# Binding beside a loop tryptophan of Peptidase M23

A loop tryptophan, with a valine and several asparagines nearby, marks this site on Peptidase M23 from Streptomycetaceae. The binder is a 68-residue minibinder. Every structure and binding outcome here comes from computation, not experiment.

Target sequence: MPASAASIPGGAQQFCGSQICLYYHSSEQGAQWVANDAEWGDLSGQTFNAQGNFGNVWDGYGQAIRNNAASVANGGYDTVYVYVYRAVDGWGPYDSVGAGGYGNLVNTWNNEASYSIYNHG

Starting binder: VSDRYPFLAEARRADGSRKEFYALSADRVLVIHIDPNGRPAENTGPADDLDDQLASSADDYGYEVFLA

At the start, binder strand residues Phe21 and Val31 rest against the target's Trp109. Along the binder's helix, Asp49, Asp52 and Gln53 meet the target's His25–Ser27 loop, while Ser56 and Tyr61 reach its Asn104. All substitutions are in the binder, and each mutant is compared with the parent sequence, meaning the best design so far.

## The binder's loops and strands

Does changing Ala14 to Ile and Ala41 to Tyr improve the fit to the target?

Prediction: No, binding is about unchanged, and the parent sequence stays. Both positions lie in loops. Ile14 only grazes target Met1. Tyr41 replaces a glancing contact at target Asn111 with packing against Val84 and Pro93 and a hydrogen bond to the Asn107 backbone. Losses elsewhere, including binder Phe21's contact with target Trp109, may offset these gains.

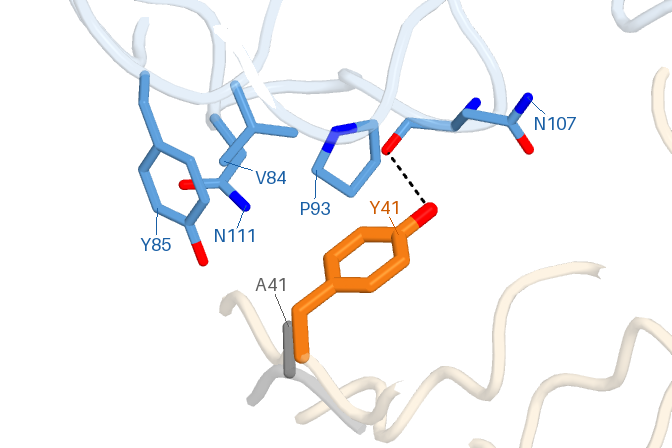
Ala41 to Tyr near target Val84, Pro93 and Asn107, with the old binder laid onto the new pose (old side chain gray, new orange, target residues blue). Here and below, any dashes link polar atoms that lie close in one sampled model; the text counts only contacts that most of the models share.

Would a mutant with Lys19 to Arg and Ser57 to Trp be preferred over the parent sequence?

Prediction: No, the parent binds better. Its strand residue Lys19 hydrogen-bonds to the backbone of target Val106, a residue that helix position 57 just brushes. The mutant cannot be placed reliably, so neither substitution can be singled out.

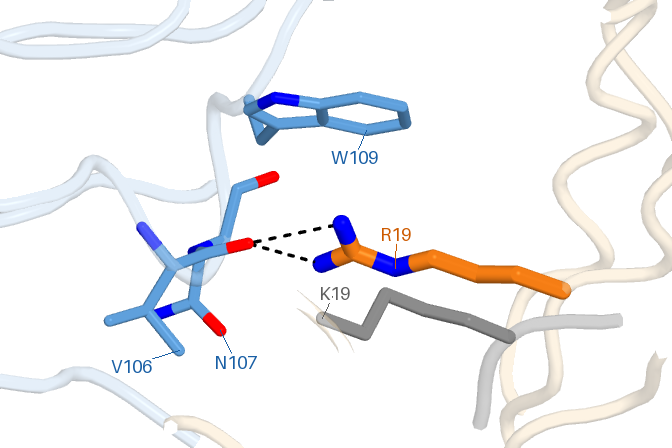
Lys19 to Arg beside target Val106, Asn107 and Trp109.

With Gly45 changed to Tyr, would the binder hold the target more firmly?

Prediction: No, less firmly. This strand glycine lightly touches target Trp109 and Asn110. The mutant's pose is uncertain, but an aromatic ring may not fit where glycine has only a hydrogen.

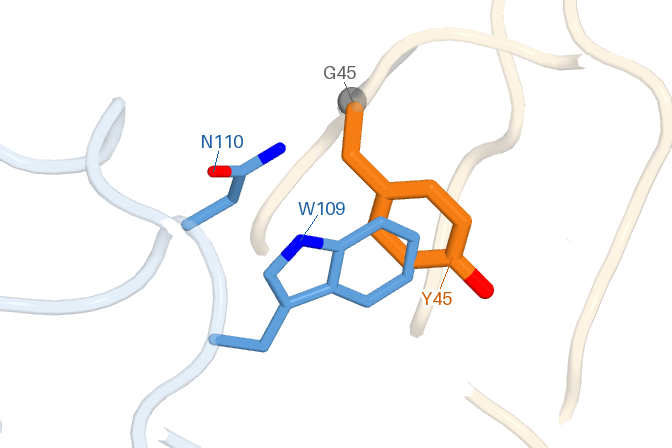
Gly45 to Tyr, overlaid on the parent's pose, near target Trp109 and Asn110.

## The helix and its neighbours

Does Asp52 to Glu undermine what the parent sequence does well?

Prediction: No, it keeps pace, though it is not carried forward. Asp52 lies against target Ser26 and hydrogen-bonds to Ser27 and Asn104. Glutamate offers the same carboxylate on a longer arm and might serve similarly, but no dependable pose confirms this.

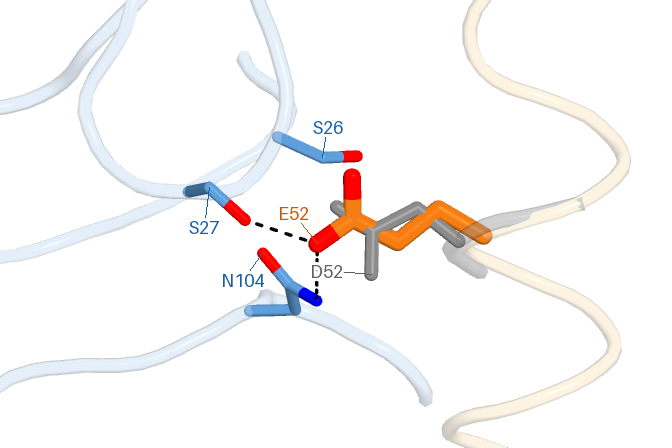
Asp52 to Glu beside target Ser26, Ser27 and Asn104.

Could you say whether Gly45 to Ser with Asp49 to Lys is favourable for binding?

Prediction: No, unfavourable. Asp49 hydrogen-bonds to target His25 and the Ser26 backbone, and also rests against Trp109. The mutant reverses that charge while enlarging strand position 45, and its unresolved pose leaves either substitution suspect.

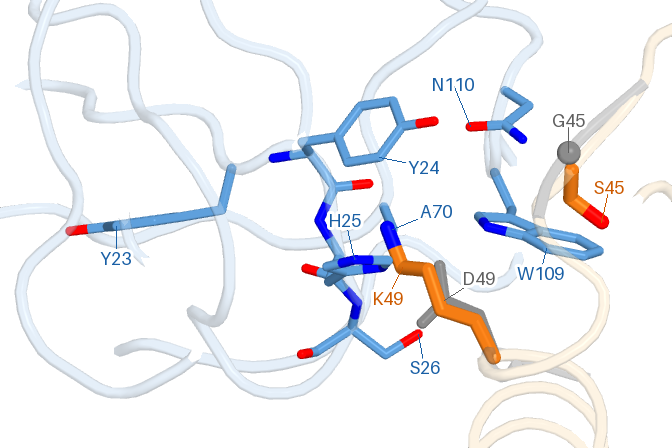
Gly45 to Ser and Asp49 to Lys, overlaid on the parent's pose, near target His25, Ser26, Trp109 and Asn110.

Does Asp49 to Lys alone improve complementarity at the interface?

Prediction: No, binding worsens, even with Gly45 intact. There is no reliable pose, but lysine's ammonium group cannot accept hydrogen bonds as a carboxylate does, which plausibly makes it a poor partner for target His25 and Ser26.

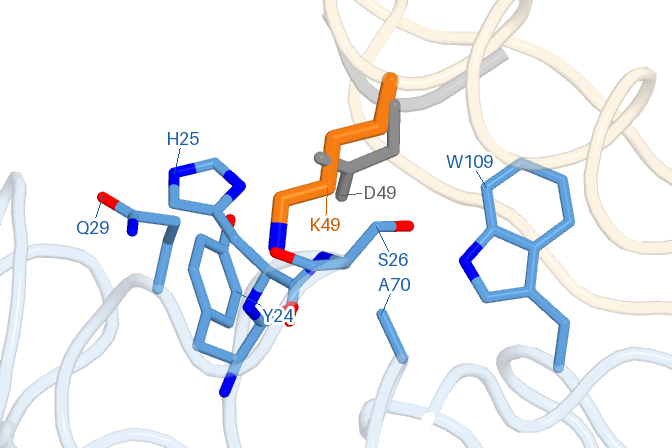
Asp49 to Lys, overlaid on the parent's pose, near target His25, Ser26 and Trp109.

Would a mutant with Phe21 to Met and Tyr61 to Asn be preferred for engaging the target?

Prediction: No, the parent sequence binds better. Phe21 contacts target Trp109, while Tyr61 lies across target Val106 and Asn107 and hydrogen-bonds to Asp95 and the Asn104 backbone. Removing both rings probably costs packing, although the mutant's placement is uncertain and the effects cannot be separated.

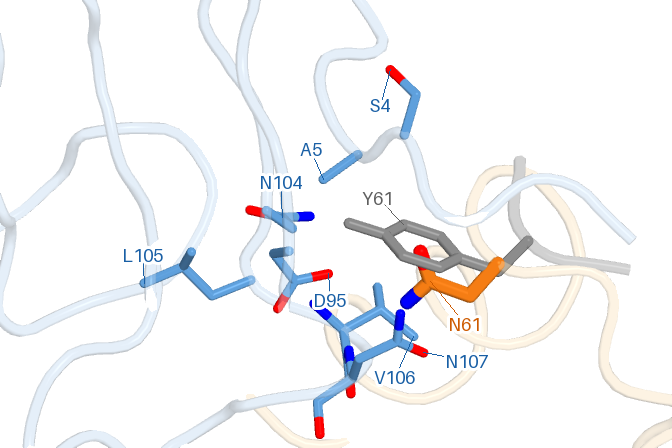
Tyr61 to Asn, overlaid on the parent's pose, near target Asp95, Asn104, Val106 and Asn107.

## Around the target's asparagines

With Pro46 changed to Lys, would the binder grip the target more firmly?

Prediction: Yes, more firmly, and this mutant becomes the parent sequence. Proline at this strand position simply rests against target Tyr24 and His25. Lysine keeps the Tyr24 packing and hydrogen-bonds to the target's Tyr24 and Asn68 backbones and its Asn68 and Asn110 side chains. Its own backbone also bonds to target Asn110. The gain likely comes from offering these oxygen-rich groups the donors that proline lacks.

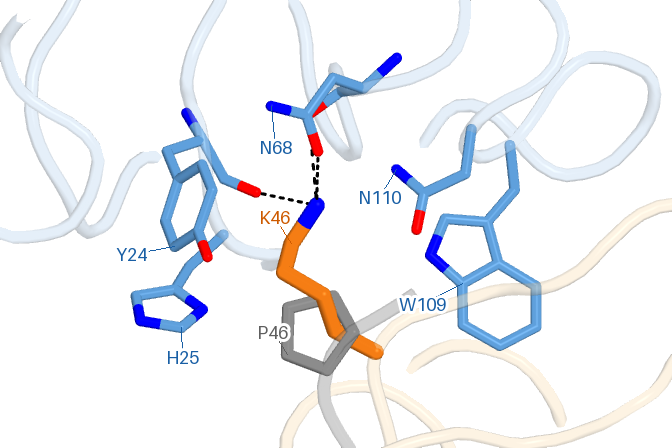
Pro46 to Lys among target Tyr24, His25, Asn68 and Asn110.

Do Ser56 to Tyr and Ser57 to Leu undermine the parent sequence's strengths?

Prediction: No, they build on them by a large margin, and both join Lys46 in the parent sequence. Ser56 offers a hydrogen bond to target Asn104, whereas Tyr56 spreads over target Gly103, Asn104 and Val106 and bonds to the Asn104 backbone. Leu57 turns a faint touch on target Val106 into packing. These larger helix side chains probably bury more surface around the valine, though their separate shares are unknown.

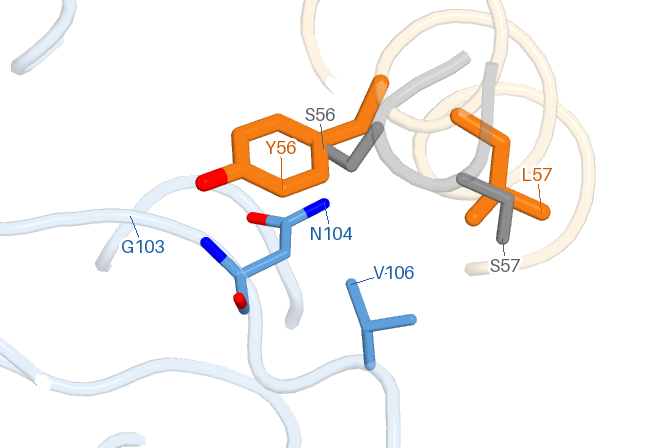
Ser56 to Tyr and Ser57 to Leu beside target Gly103, Asn104 and Val106.

Is Arg28 to Leu a favourable change for binding?

Prediction: No, unfavourable. This strand arginine only skims target Asn67, Asn68 and Asn110, and leucine makes no lasting contact. The cost may be indirect, since binder Gln53 loses hydrogen bonds to target Asn104 and Trp109, and binder Val29 comes away from that tryptophan.

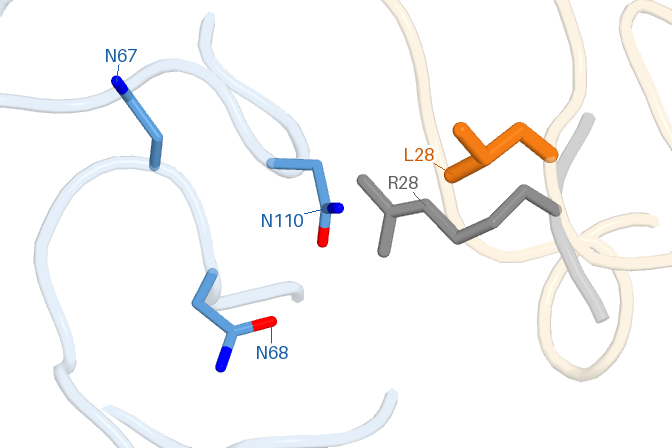
Arg28 to Leu near target Asn67, Asn68 and Asn110.

## Across the helix and sheet

Does changing Asp49 to Ala and Tyr56 to Gly improve complementarity?

Prediction: No, binding worsens sharply. The mutant lacks both the carboxylate that engages target His25 and Ser26 and the ring that covers target Gly103, Asn104 and Val106. Glycine may also loosen the helix. No trustworthy pose shows which matters most.

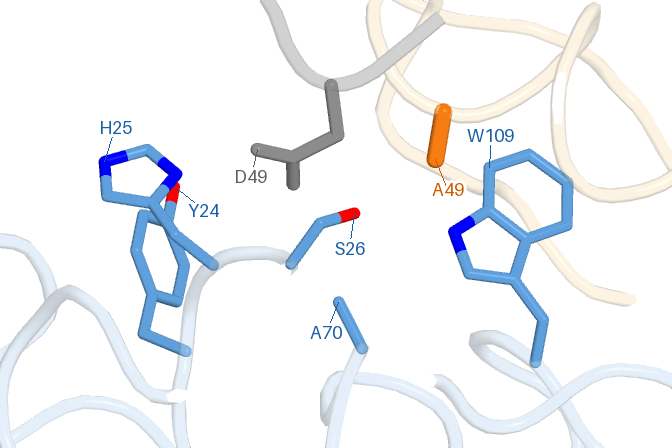
Asp49 to Ala beside target His25, Ser26 and Trp109.

Would a mutant with Arg28 to Leu and Gly45 to His be preferred over the parent sequence?

Prediction: No, the parent binds far better. Leu28 is already unfavourable alone, and the steeper drop suggests that His45 adds to the cost. Crowding near target Trp109 and Asn110 would fit the Tyr45 result too, but the pose is unresolved.

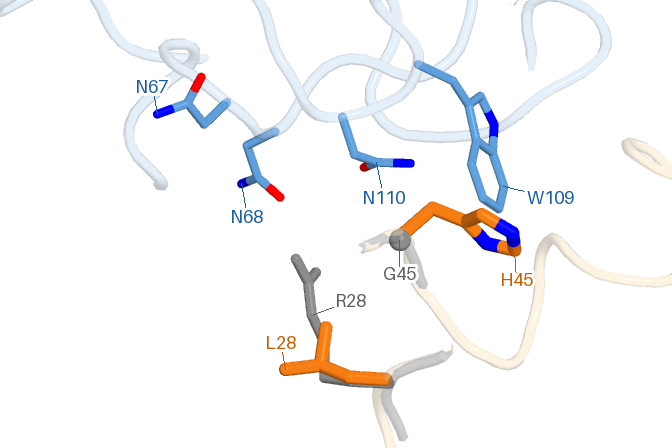
Arg28 to Leu and Gly45 to His, overlaid on the parent's pose, near target Asn67, Asn68, Trp109 and Asn110.

With Lys19 to Arg and Lys46 to Arg, would the binder hold on more firmly?

Prediction: No, far less firmly. Arg19 gains hydrogen bonds to target Asn107 and the Val106 backbone. Arg46 keeps lysine's bonds to target Tyr24 and Asn68, but bonds to Asn110 through its own backbone instead of its side chain. Binder Asp52 and Gln53 also lose their bonds to target Asn104. These losses may contribute, though the contacts hardly explain so large a drop.

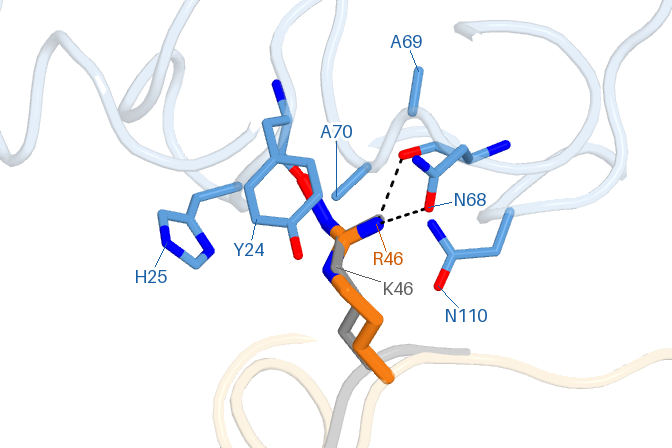
Lys46 to Arg among target Tyr24, Asn68 and Asn110.

Do Gly45 to Asp and Asp49 to Thr undermine what the parent sequence does well?

Prediction: Yes, they undermine it severely. Shorter, uncharged threonine may fail to replace aspartate at target His25 and Ser26, while position 45 brings bulk and charge toward target Trp109. Without a settled pose, both remain inferences.

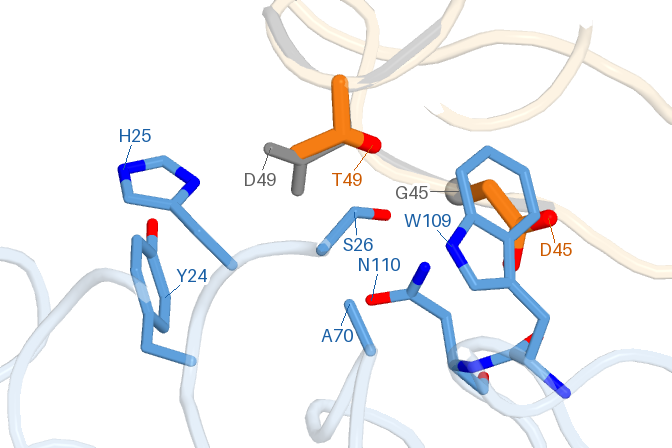
Gly45 to Asp and Asp49 to Thr, overlaid on the parent's pose, near target His25, Ser26, Trp109 and Asn110.

Could you say whether Gln53 to Tyr with Tyr56 to His is favourable?

Prediction: No, strongly unfavourable. Gln53 sits against target Trp109 and hydrogen-bonds to it, to Asn104 and to the Leu105 backbone. A rigid tyrosine probably cannot reproduce that network, and histidine at 56 offers a smaller ring. The mutant's own contacts are uncertain.

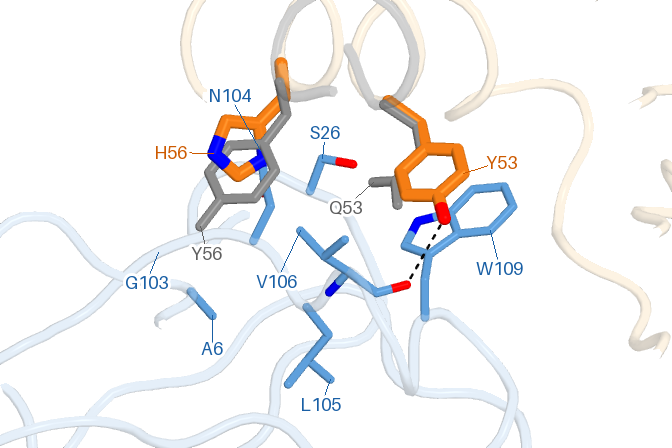
Gln53 to Tyr and Tyr56 to His near target Asn104, Leu105, Val106 and Trp109.

Does changing Asp52 to Gln and Gln53 to Tyr improve the fit?

Prediction: No, binding worsens greatly. Position 52 loses the charge facing target Ser27 and Asn104, and no clear pose emerges. Tyr53, shared with the previous mutant, is a plausible cause, but it is never tested alone.

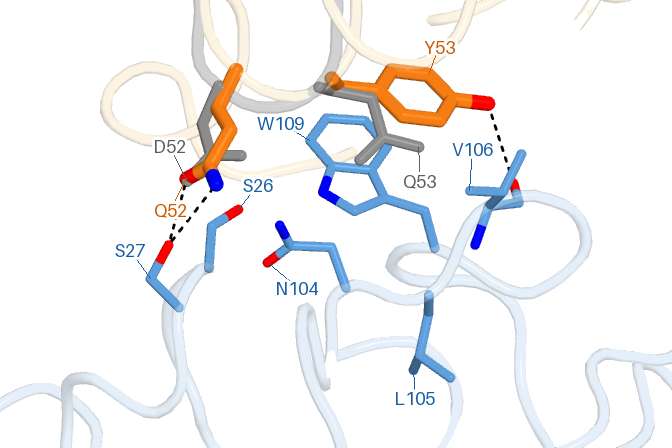
Asp52 to Gln and Gln53 to Tyr near target Ser26, Ser27, Asn104 and Trp109.

## The loops at the rim

Would a mutant with Phe7 to Leu and Ala41 to Pro be preferred over the parent sequence?

Prediction: Yes, it binds better, and both substitutions are kept. Neither loop position steadily contacts the target in the parent, and Leu7 still does not. Pro41 settles against target Val84 and Tyr85, and its backbone hydrogen-bonds to target Asn111. Tyr41 also reaches target Val84 in an earlier mutant without net benefit, so proline's stiffening of the loop may matter. An indirect contribution from Leu7 remains possible.

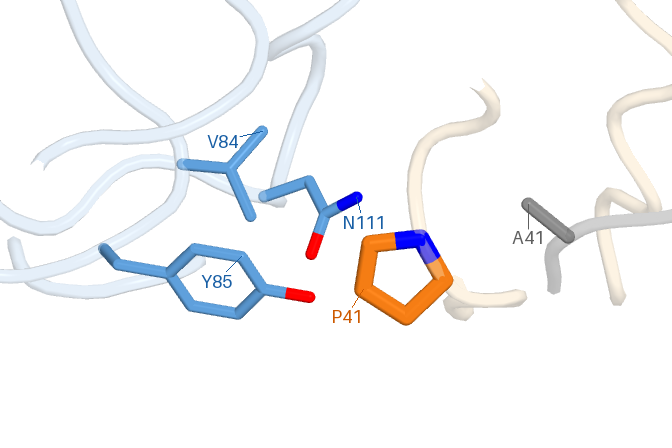
Ala41 to Pro beside target Val84, Tyr85 and Asn111.

## The whole interface

The best design carries Phe7 to Leu, Ala41 to Pro, Pro46 to Lys, Ser56 to Tyr and Ser57 to Leu. Its interface is confidently modelled, and it is predicted to bind far better than the starting binder.

Final binder: VSDRYPLLAEARRADGSRKEFYALSADRVLVIHIDPNGRPPENTGKADDLDDQLAYLADDYGYEVFLA

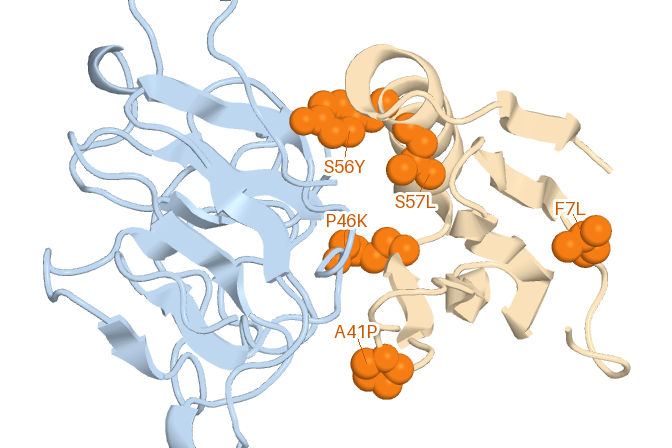
The final complex, with the target pale blue, the binder pale orange and side chains that differ from the start as orange spheres.

The predictions favour a binder that covers the target's Trp109 and Val106 while satisfying the polar groups around them. Binder Val29, Val31 and Gln53 pack against the tryptophan, and aromatic or aliphatic side chains at 56, 57 and 61 cover the valine. On the polar side, they favour lysine at 46 for target Tyr24, Asn68 and Asn110, aspartate at 49 for target His25 and Ser26, an acidic residue at 52 and glutamine's amide at 53. Proline at 41 extends the interface to target Val84 and Tyr85.

They disfavour lysine at binder position 49, leucine at 28 and bulk in place of Gly45. With less certainty, because these substitutions come in pairs, they also argue against tyrosine at 53, arginine at 19 or 46, and smaller replacements for Tyr56 or Tyr61.